Interviewer: The target is a putative restriction endonuclease domain-containing protein from the Terrabacteria group.

Its sequence is: MVVQTLATVDGLLATPDDDRHHELLRGVIIVSPSPGFLHGKTQVRFGAILTNYADETGLGVVVTDSDFRLHRDPDTVLGPDVAFVRGDRMPPDAEATAYLELAPDLVVEAVSPSNALAEMHDRVLTYRVLTYLEAGVRMILVLEPKRQTVTVHTPDRLARTLLVGETLDGSDVLPGFALPLAELFA

The starting minibinder is: DKAKKELGEAFKELMNWLQKLYKLVKEGKITFEELFNRAMSPEGKKLFKEFMKRLKEFDEAYGDADFDFSATGVELSDEVVFIFLFLYNLFKSQ

Predicted structure:
Amino acid sequence: MVVQTLATVDGLLATPDDDRHHELLRGVIIVSPSPGFLHGKTQVRFGAILTNYADETGLGVVVTDSDFRLHRDPDTVLGPDVAFVRGDRMPPDAEATAYLELAPDLVVEAVSPSNALAEMHDRVLTYRVLTYLEAGVRMILVLEPKRQTVTVHTPDRLARTLLVGETLDGSDVLPGFALPLAELFA
Amino acid sequence: DKAKKELGEAFKELMNWLQKLYKLVKEGKITFEELFNRAMSPEGKKLFKEFMKRLKEFDEAYGDADFDFSATGVELSDEVVFIFLFLYNLFKSQ
């Protein structure tokens, strides 16, 4: 474990602005690839569907591109594409902070792998998923728009890939939520 | 074939250099900010420019084919991969 010379949230906030989202994984600054059209379309569509669910049930809040501090000393700060937080877990000062100090109940990551650098991006994605699970996220959804798949990661460390023609079940994390993948990738 | 060999060699040189810097961070001899400053030095810029040149040549020769970086034999921690991607994207945006 590398601790004493690692980047912090304050260091993250002070990094030069280069039009890219900067995050921290156990004190190491990382940068997400620029999203492509299909990534953006899929992210917005999932966010809208989930927001409708949240509004209808009143169970929580949906956010996009919001930062969460998941670990301290060394700091881990990640901003998932979409996150769902149960309403009773939202801090009263959420609107006044640059980041939330909690793990979301559900996280969505839409991926657009680079062809030449795919191995490197896969290593980052794997580490991100593990990091979310260790922080207490109850469900991580990895959307691969090009393949039209959704991979569901749960705290038991099992992963299940859903194909077009299948339905994503929110289980106890999103009670009553069911999303046919054909609707998501239409 | 030449494009694959040259990309692999540029990757090895760059990643070996980054591993040495990250080792200094792990040992507390430099900070992450000092690693960043050394990466943005003329030496660091030269290594990244060479890698990006060879990557472009690979893409031109093989289109969107994947490159097997693990076959280069460079042993990398996940943290060095994270640092590499951070710096690569920073240089790409310039």

Designer: Every structure here, and every gain, loss or lack of change in binding, is a computed estimate rather than a measurement.

Interviewer: The first variant combines D59→E in the binder's helix 3 with V81→A in helix 4. What happens?

Designer: Predicted binding is reduced, so the start remains the reference. D59 only grazes target A116, whereas V81 rests against target M120 and R123. Alanine probably leaves that patch underfilled, but the variant cannot be placed reliably on the target, and neither mutation is seen alone.

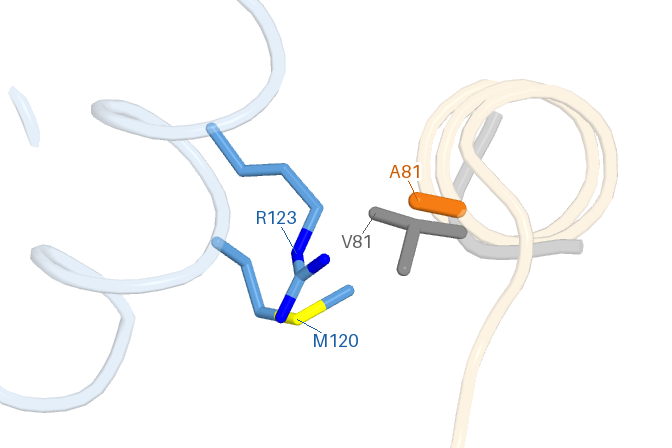
V81→A beside target M120 and R123, with the old side chain in gray, the new one in orange and target residues in blue. Here and below, any dashes link polar atoms that lie close in one sampled model; the description keeps to bonds found in a majority of the models.

Interviewer: What about F82→W with L90→G, both in helix 4?

Designer: The pair is predicted to be damaging. F82 sits among target L25, V28, V124 and Y127, while L90 has no consistent contact. Tryptophan may crowd that site and glycine may loosen the helix, but there is no trustworthy bound structure to settle it.

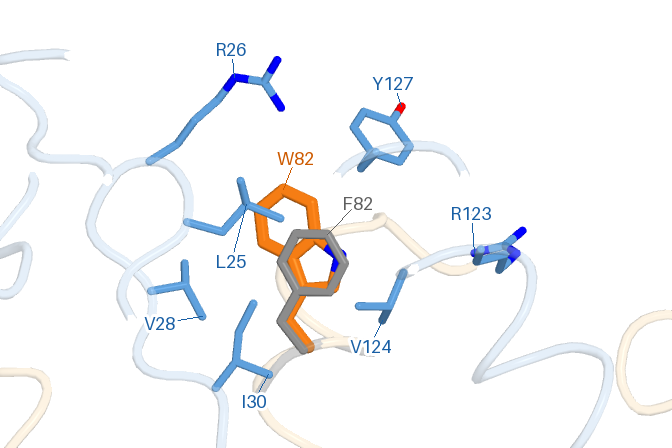
F82→W with nearby target residues, including L25, V28, V124 and Y127.

Interviewer: And F86→S, in the same helix?

Designer: Predicted binding is greatly improved, and this becomes the reference. Phenylalanine lies against I29, I30 and V31, where a target strand runs into a loop. Serine still touches I30 and V31 and adds a hydrogen bond to the V31 backbone. Elsewhere, binder F32 gains contact with target V28, binder L85 reaches target V124, and binder D64 hydrogen-bonds to target N115. I infer that a small polar side chain suits this exposed backbone and lets the binder settle closer.

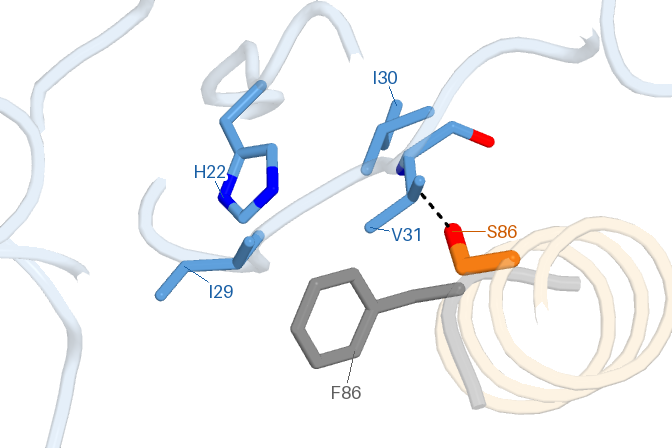
F86→S with target H22, I29, I30 and V31.

Interviewer: How does F82→V fare on that background?

Designer: It is expected to give a stronger binder and is carried forward. Valine keeps the ring's contacts with target V28, I30, V124 and Y127, giving up L25. Binder F84 now meets target M120, although the bond from binder D64 to target N115 disappears. A compact hydrophobic group seems to fit more comfortably between the target's strand and helix.

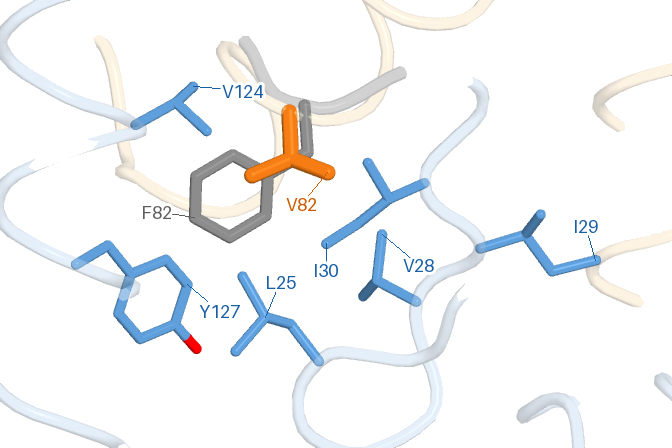
F82→V among target L25, V28, I29, I30, V124 and Y127.

Interviewer: What does A65→S do in the loop after helix 3?

Designer: Predicted binding is essentially unchanged, so the reference keeps alanine. Both side chains merely brush target N115 and A116, and the added hydroxyl finds no evident partner.

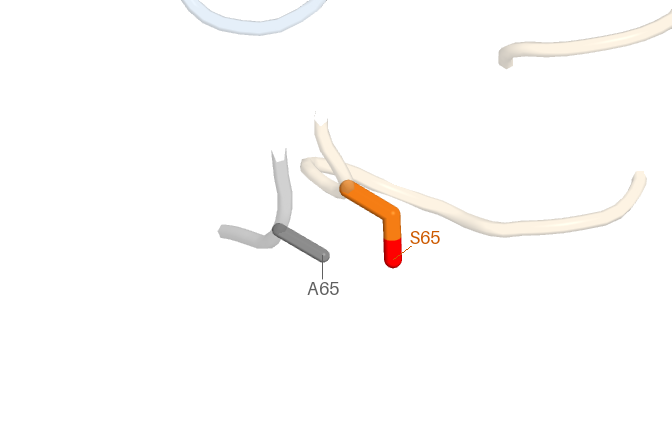
A65→S, with no target residue near enough to be drawn.

Interviewer: And F36→W, in helix 2?

Designer: That is predicted to be advantageous, and W36 joins the reference. Phenylalanine hardly reaches target V31, while the larger indole covers both I29 and V31. Binder F32 also gains target A7 and binder N89 gains target V31, though binder F84 loses target M120. The wider hydrophobic coverage might contribute, but contacts alone do not establish the cause.

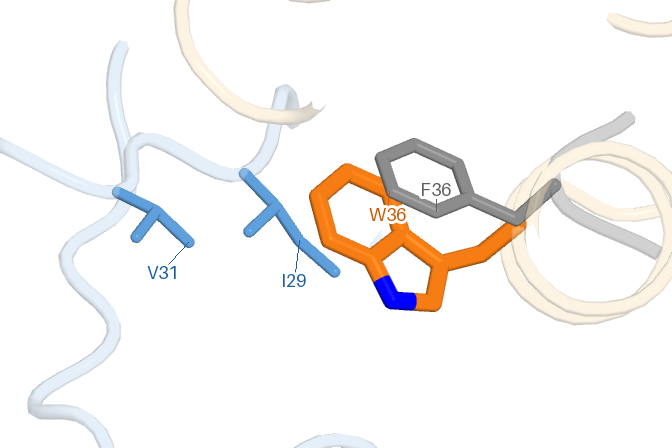
F36→W beside target I29 and V31.

Interviewer: What if that position then changes again, W36→Q?

Designer: Glutamine is predicted to be tolerated, with little difference either way, and the reference retains W36. Q36 only skims target I29, and binder N89 loses its packing against target V31 and S32. Meanwhile, binder V25 picks up target L6 and binder F84 regains target M120. These shifts may offset each other, but the indole's packing looks dispensable, so it does not fully explain the gain over phenylalanine.

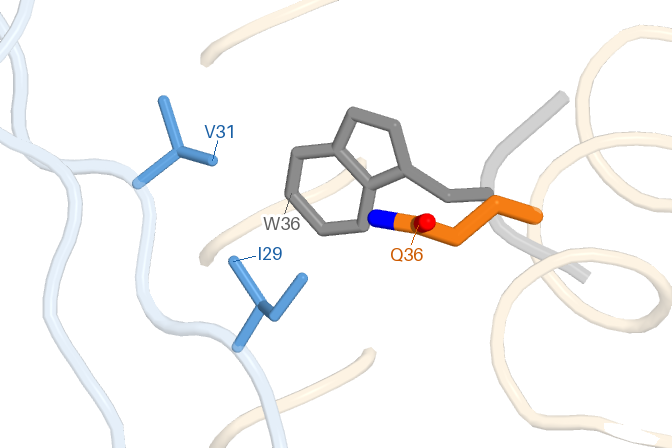
W36→Q beside target I29 and V31.

Interviewer: How about S70→R in the loop together with L85→N in helix 4?

Designer: This is expected to be a much weaker binder, and it is set aside. S70 has just a marginal contact with target E119, but L85 nestles against M120, H121 and V124 on the target helix. A polar amide on that largely nonpolar surface is the likelier problem. Still, no dependable bound arrangement emerges, and the arginine could share the blame.

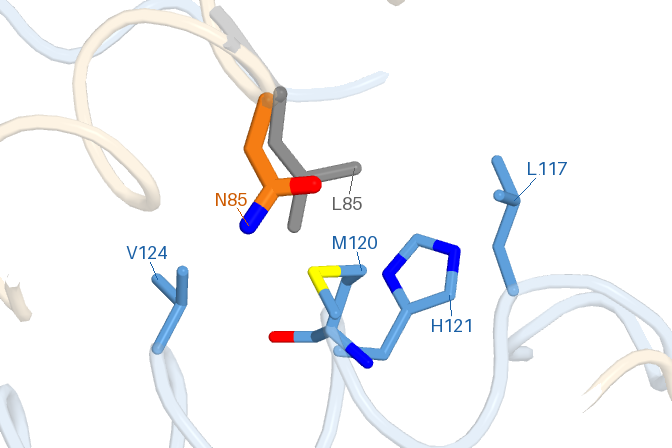
L85→N, with the variant laid onto the reference's pose, near target L117, M120, H121 and V124.

Interviewer: What comes of G28→L, in the loop after helix 1?

Designer: Predicted binding is sharply reduced, so glycine stays. G28 lightly touches target T5, and leucine finds no lasting contact. Binder V25 loses its backbone hydrogen bond to target T5, and binder W36 comes away from target I29. Glycine can adopt backbone angles that leucine disfavors, so the mutation may distort the turn that positions those residues.

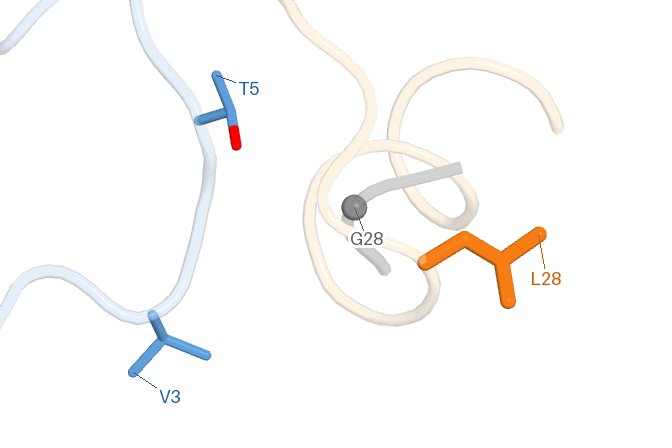
G28→L near target V3 and T5.

Interviewer: Back at binder position 65, what does A65→Q do?

Designer: It leaves predicted binding about the same and is not kept. Despite its length, glutamine remains at the fringe of target N115 and A116, like alanine and serine. This side chain appears to matter little.

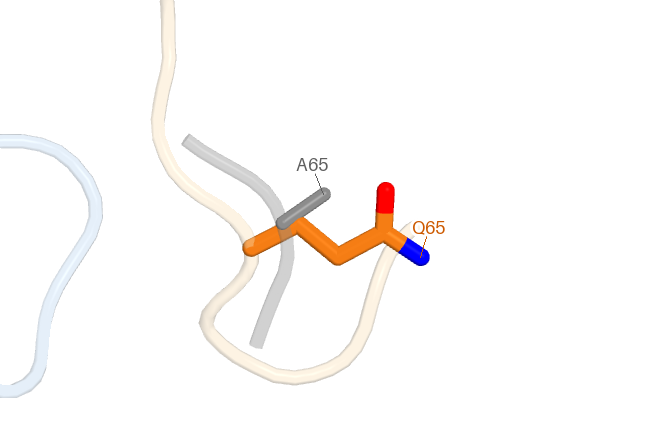
A65→Q, with no target residue within drawing distance.

Interviewer: And F32→N in helix 2, paired with F67→D in the loop after helix 3?

Designer: Together they are predicted to be damaging, and the reference stands. N32 preserves the backbone-to-backbone hydrogen bond with target T5 and the contacts with L6 and A7, but lacks the ring's reach to V28 and I29. F67 sits loosely by target N115, A116 and E119, while D67 hydrogen-bonds to the target's L117 backbone. Binder N89 also loses packing against target V31 and S32. The lost packing plausibly outweighs the new bond, though the two mutations cannot be separated.

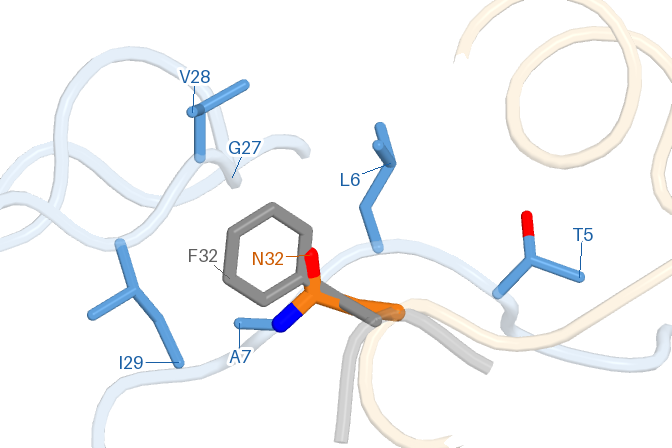
F32→N with target T5, L6, A7, G27, V28 and I29.

Interviewer: What about two loop mutations, D66→E and L76→P?

Designer: Predicted binding is improved, and both enter the reference. D66 makes only glancing contact with target N115, A116, A118 and E119, whereas the longer glutamate rests on A118. Proline keeps the backbone hydrogen bond to target R123 but loses leucine's contact with M120, and binder F84 loses target L117. Glutamate's reach may help, or proline may stiffen the approach to helix 4, but neither can be credited alone.

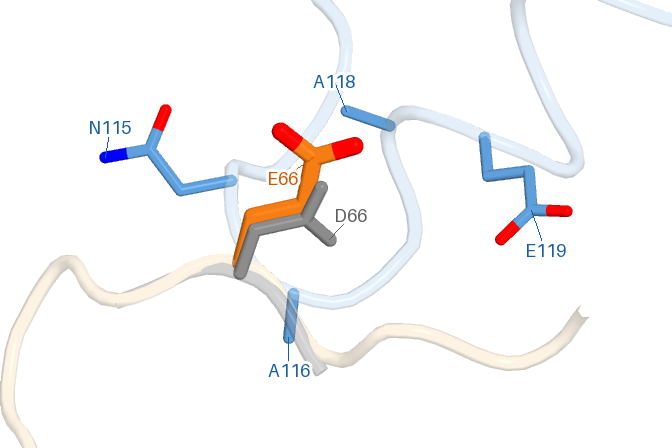
D66→E near target N115, A116, A118 and E119.

Interviewer: How does Y22→W in helix 1 compare?

Designer: It is predicted to be tolerated without a clear benefit, so tyrosine remains. Both rings lie against target V28, and tryptophan also reaches M1 and L6. However, binder V25 loses its packing with target T5, and binder E79 its hydrogen bond to target Y127. The gains and losses may cancel.

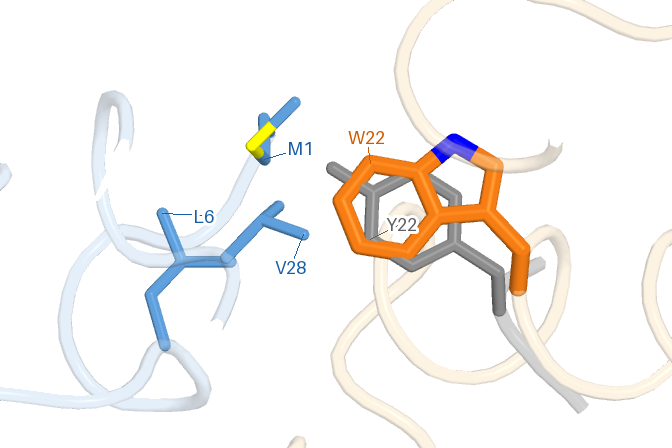
Y22→W with target M1, L6 and V28.

Interviewer: And E79→P, near the start of helix 4?

Designer: Predicted binding is roughly unchanged, and the reference keeps E79. Glutamate leans on target V28 and hydrogen-bonds to Y127, while proline scarcely meets either. Those contacts seem optional, and a helix generally accepts proline most easily in its first turn.

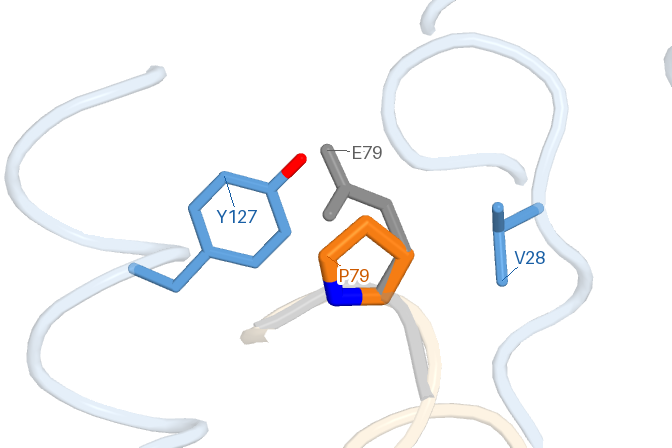
E79→P beside target V28 and Y127.

Interviewer: What happens with Y22→K?

Designer: A weaker binder is expected, so it is not adopted. Lysine gives up tyrosine's contact with target V28 and makes no stable replacement. Packing is also lost between binder V25 and target T5, and between binder F32 and target L6 and A7. Since tryptophan is tolerated, an aromatic face here probably supports this nonpolar cluster better than a flexible, charged chain.

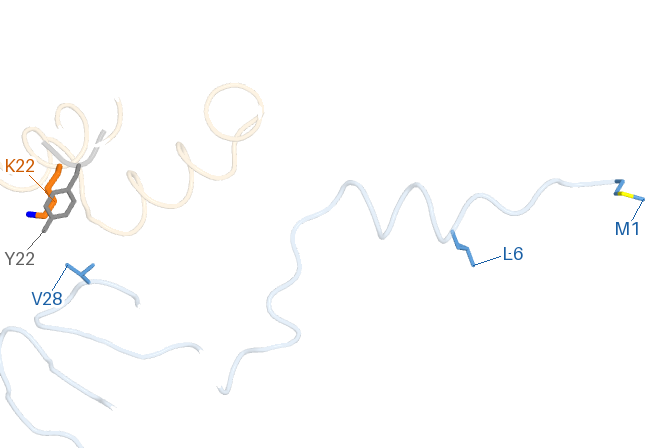
Y22→K with target M1, L6 and V28.

Interviewer: And V82→W together with S86→M, in helix 4?

Designer: That combination is predicted to be severely damaging, leaving the reference as it is. W82 trades target I30 for L25 while retaining V28, V124 and Y127. M86 lies against target I29, I30 and V31, but serine's hydrogen bonds to the I29 and V31 backbone are gone. Binder Y22 loses target V28, and binder F32 loses target L6 and A7. Added bulk likely props the surfaces apart, which fits the earlier gains from shrinking each position, although each mutation's share is unknown.

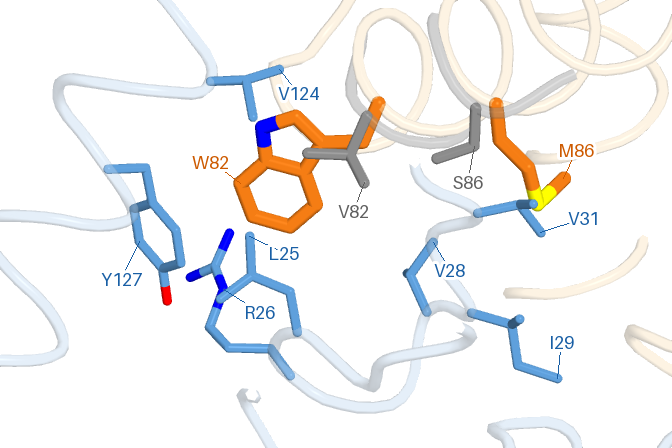
V82→W and S86→M with target residues including L25, V28, I29, V31, V124 and Y127.

Interviewer: Which design comes out best overall?

Designer: The one carrying F36→W, D66→E, L76→P, F82→V and F86→S. It is expected to be a much stronger binder than the start, and its interface is modelled with confidence.

Its sequence is: DKAKKELGEAFKELMNWLQKLYKLVKEGKITFEELWNRAMSPEGKKLFKEFMKRLKEFDEAYGDAEFDFSATGVEPSDEVVVIFLSLYNLFKSQ

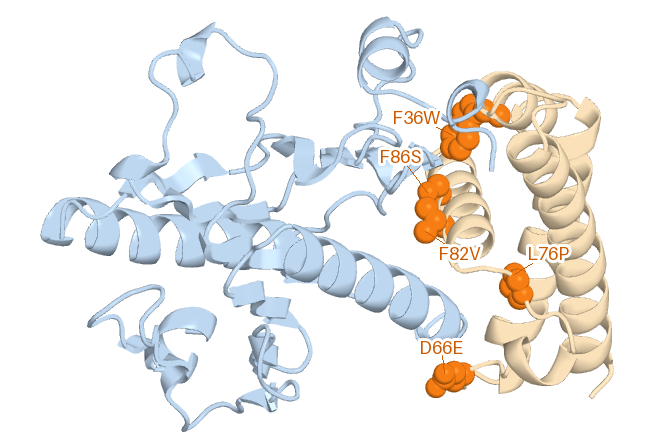
The whole final complex, with the target in pale blue, the binder in pale orange and side chains that differ from the start as orange spheres.

Interviewer: So what does this target want from a binder?

Designer: The predictions favor a closely seated helix 4 that bridges the target's V28 to V31 segment and its M120 to Y127 helix. The clearest preferences are a small hydrogen-bonding residue at binder position 86 and a compact hydrophobic one at 82. Nonpolar V81 and L85 also appear important against the target helix, though that evidence comes from paired mutations. Nearby, binder D78 forms a modelled salt bridge with target R123, which no variant probes.

Around that core, the predictions favor an aromatic residue at binder position 22, probably another at 32, and glycine in the turn at 28. Tryptophan at 36 is preferred to phenylalanine, with glutamine doing about as well as tryptophan, and E66 with P76 is favored as a pair. Binder positions 65 and 79 accept the substitutions tried. The predictions argue against lysine at 22, leucine at 28, polar replacements in the hydrophobic contacts, and bulky side chains at 82 and 86.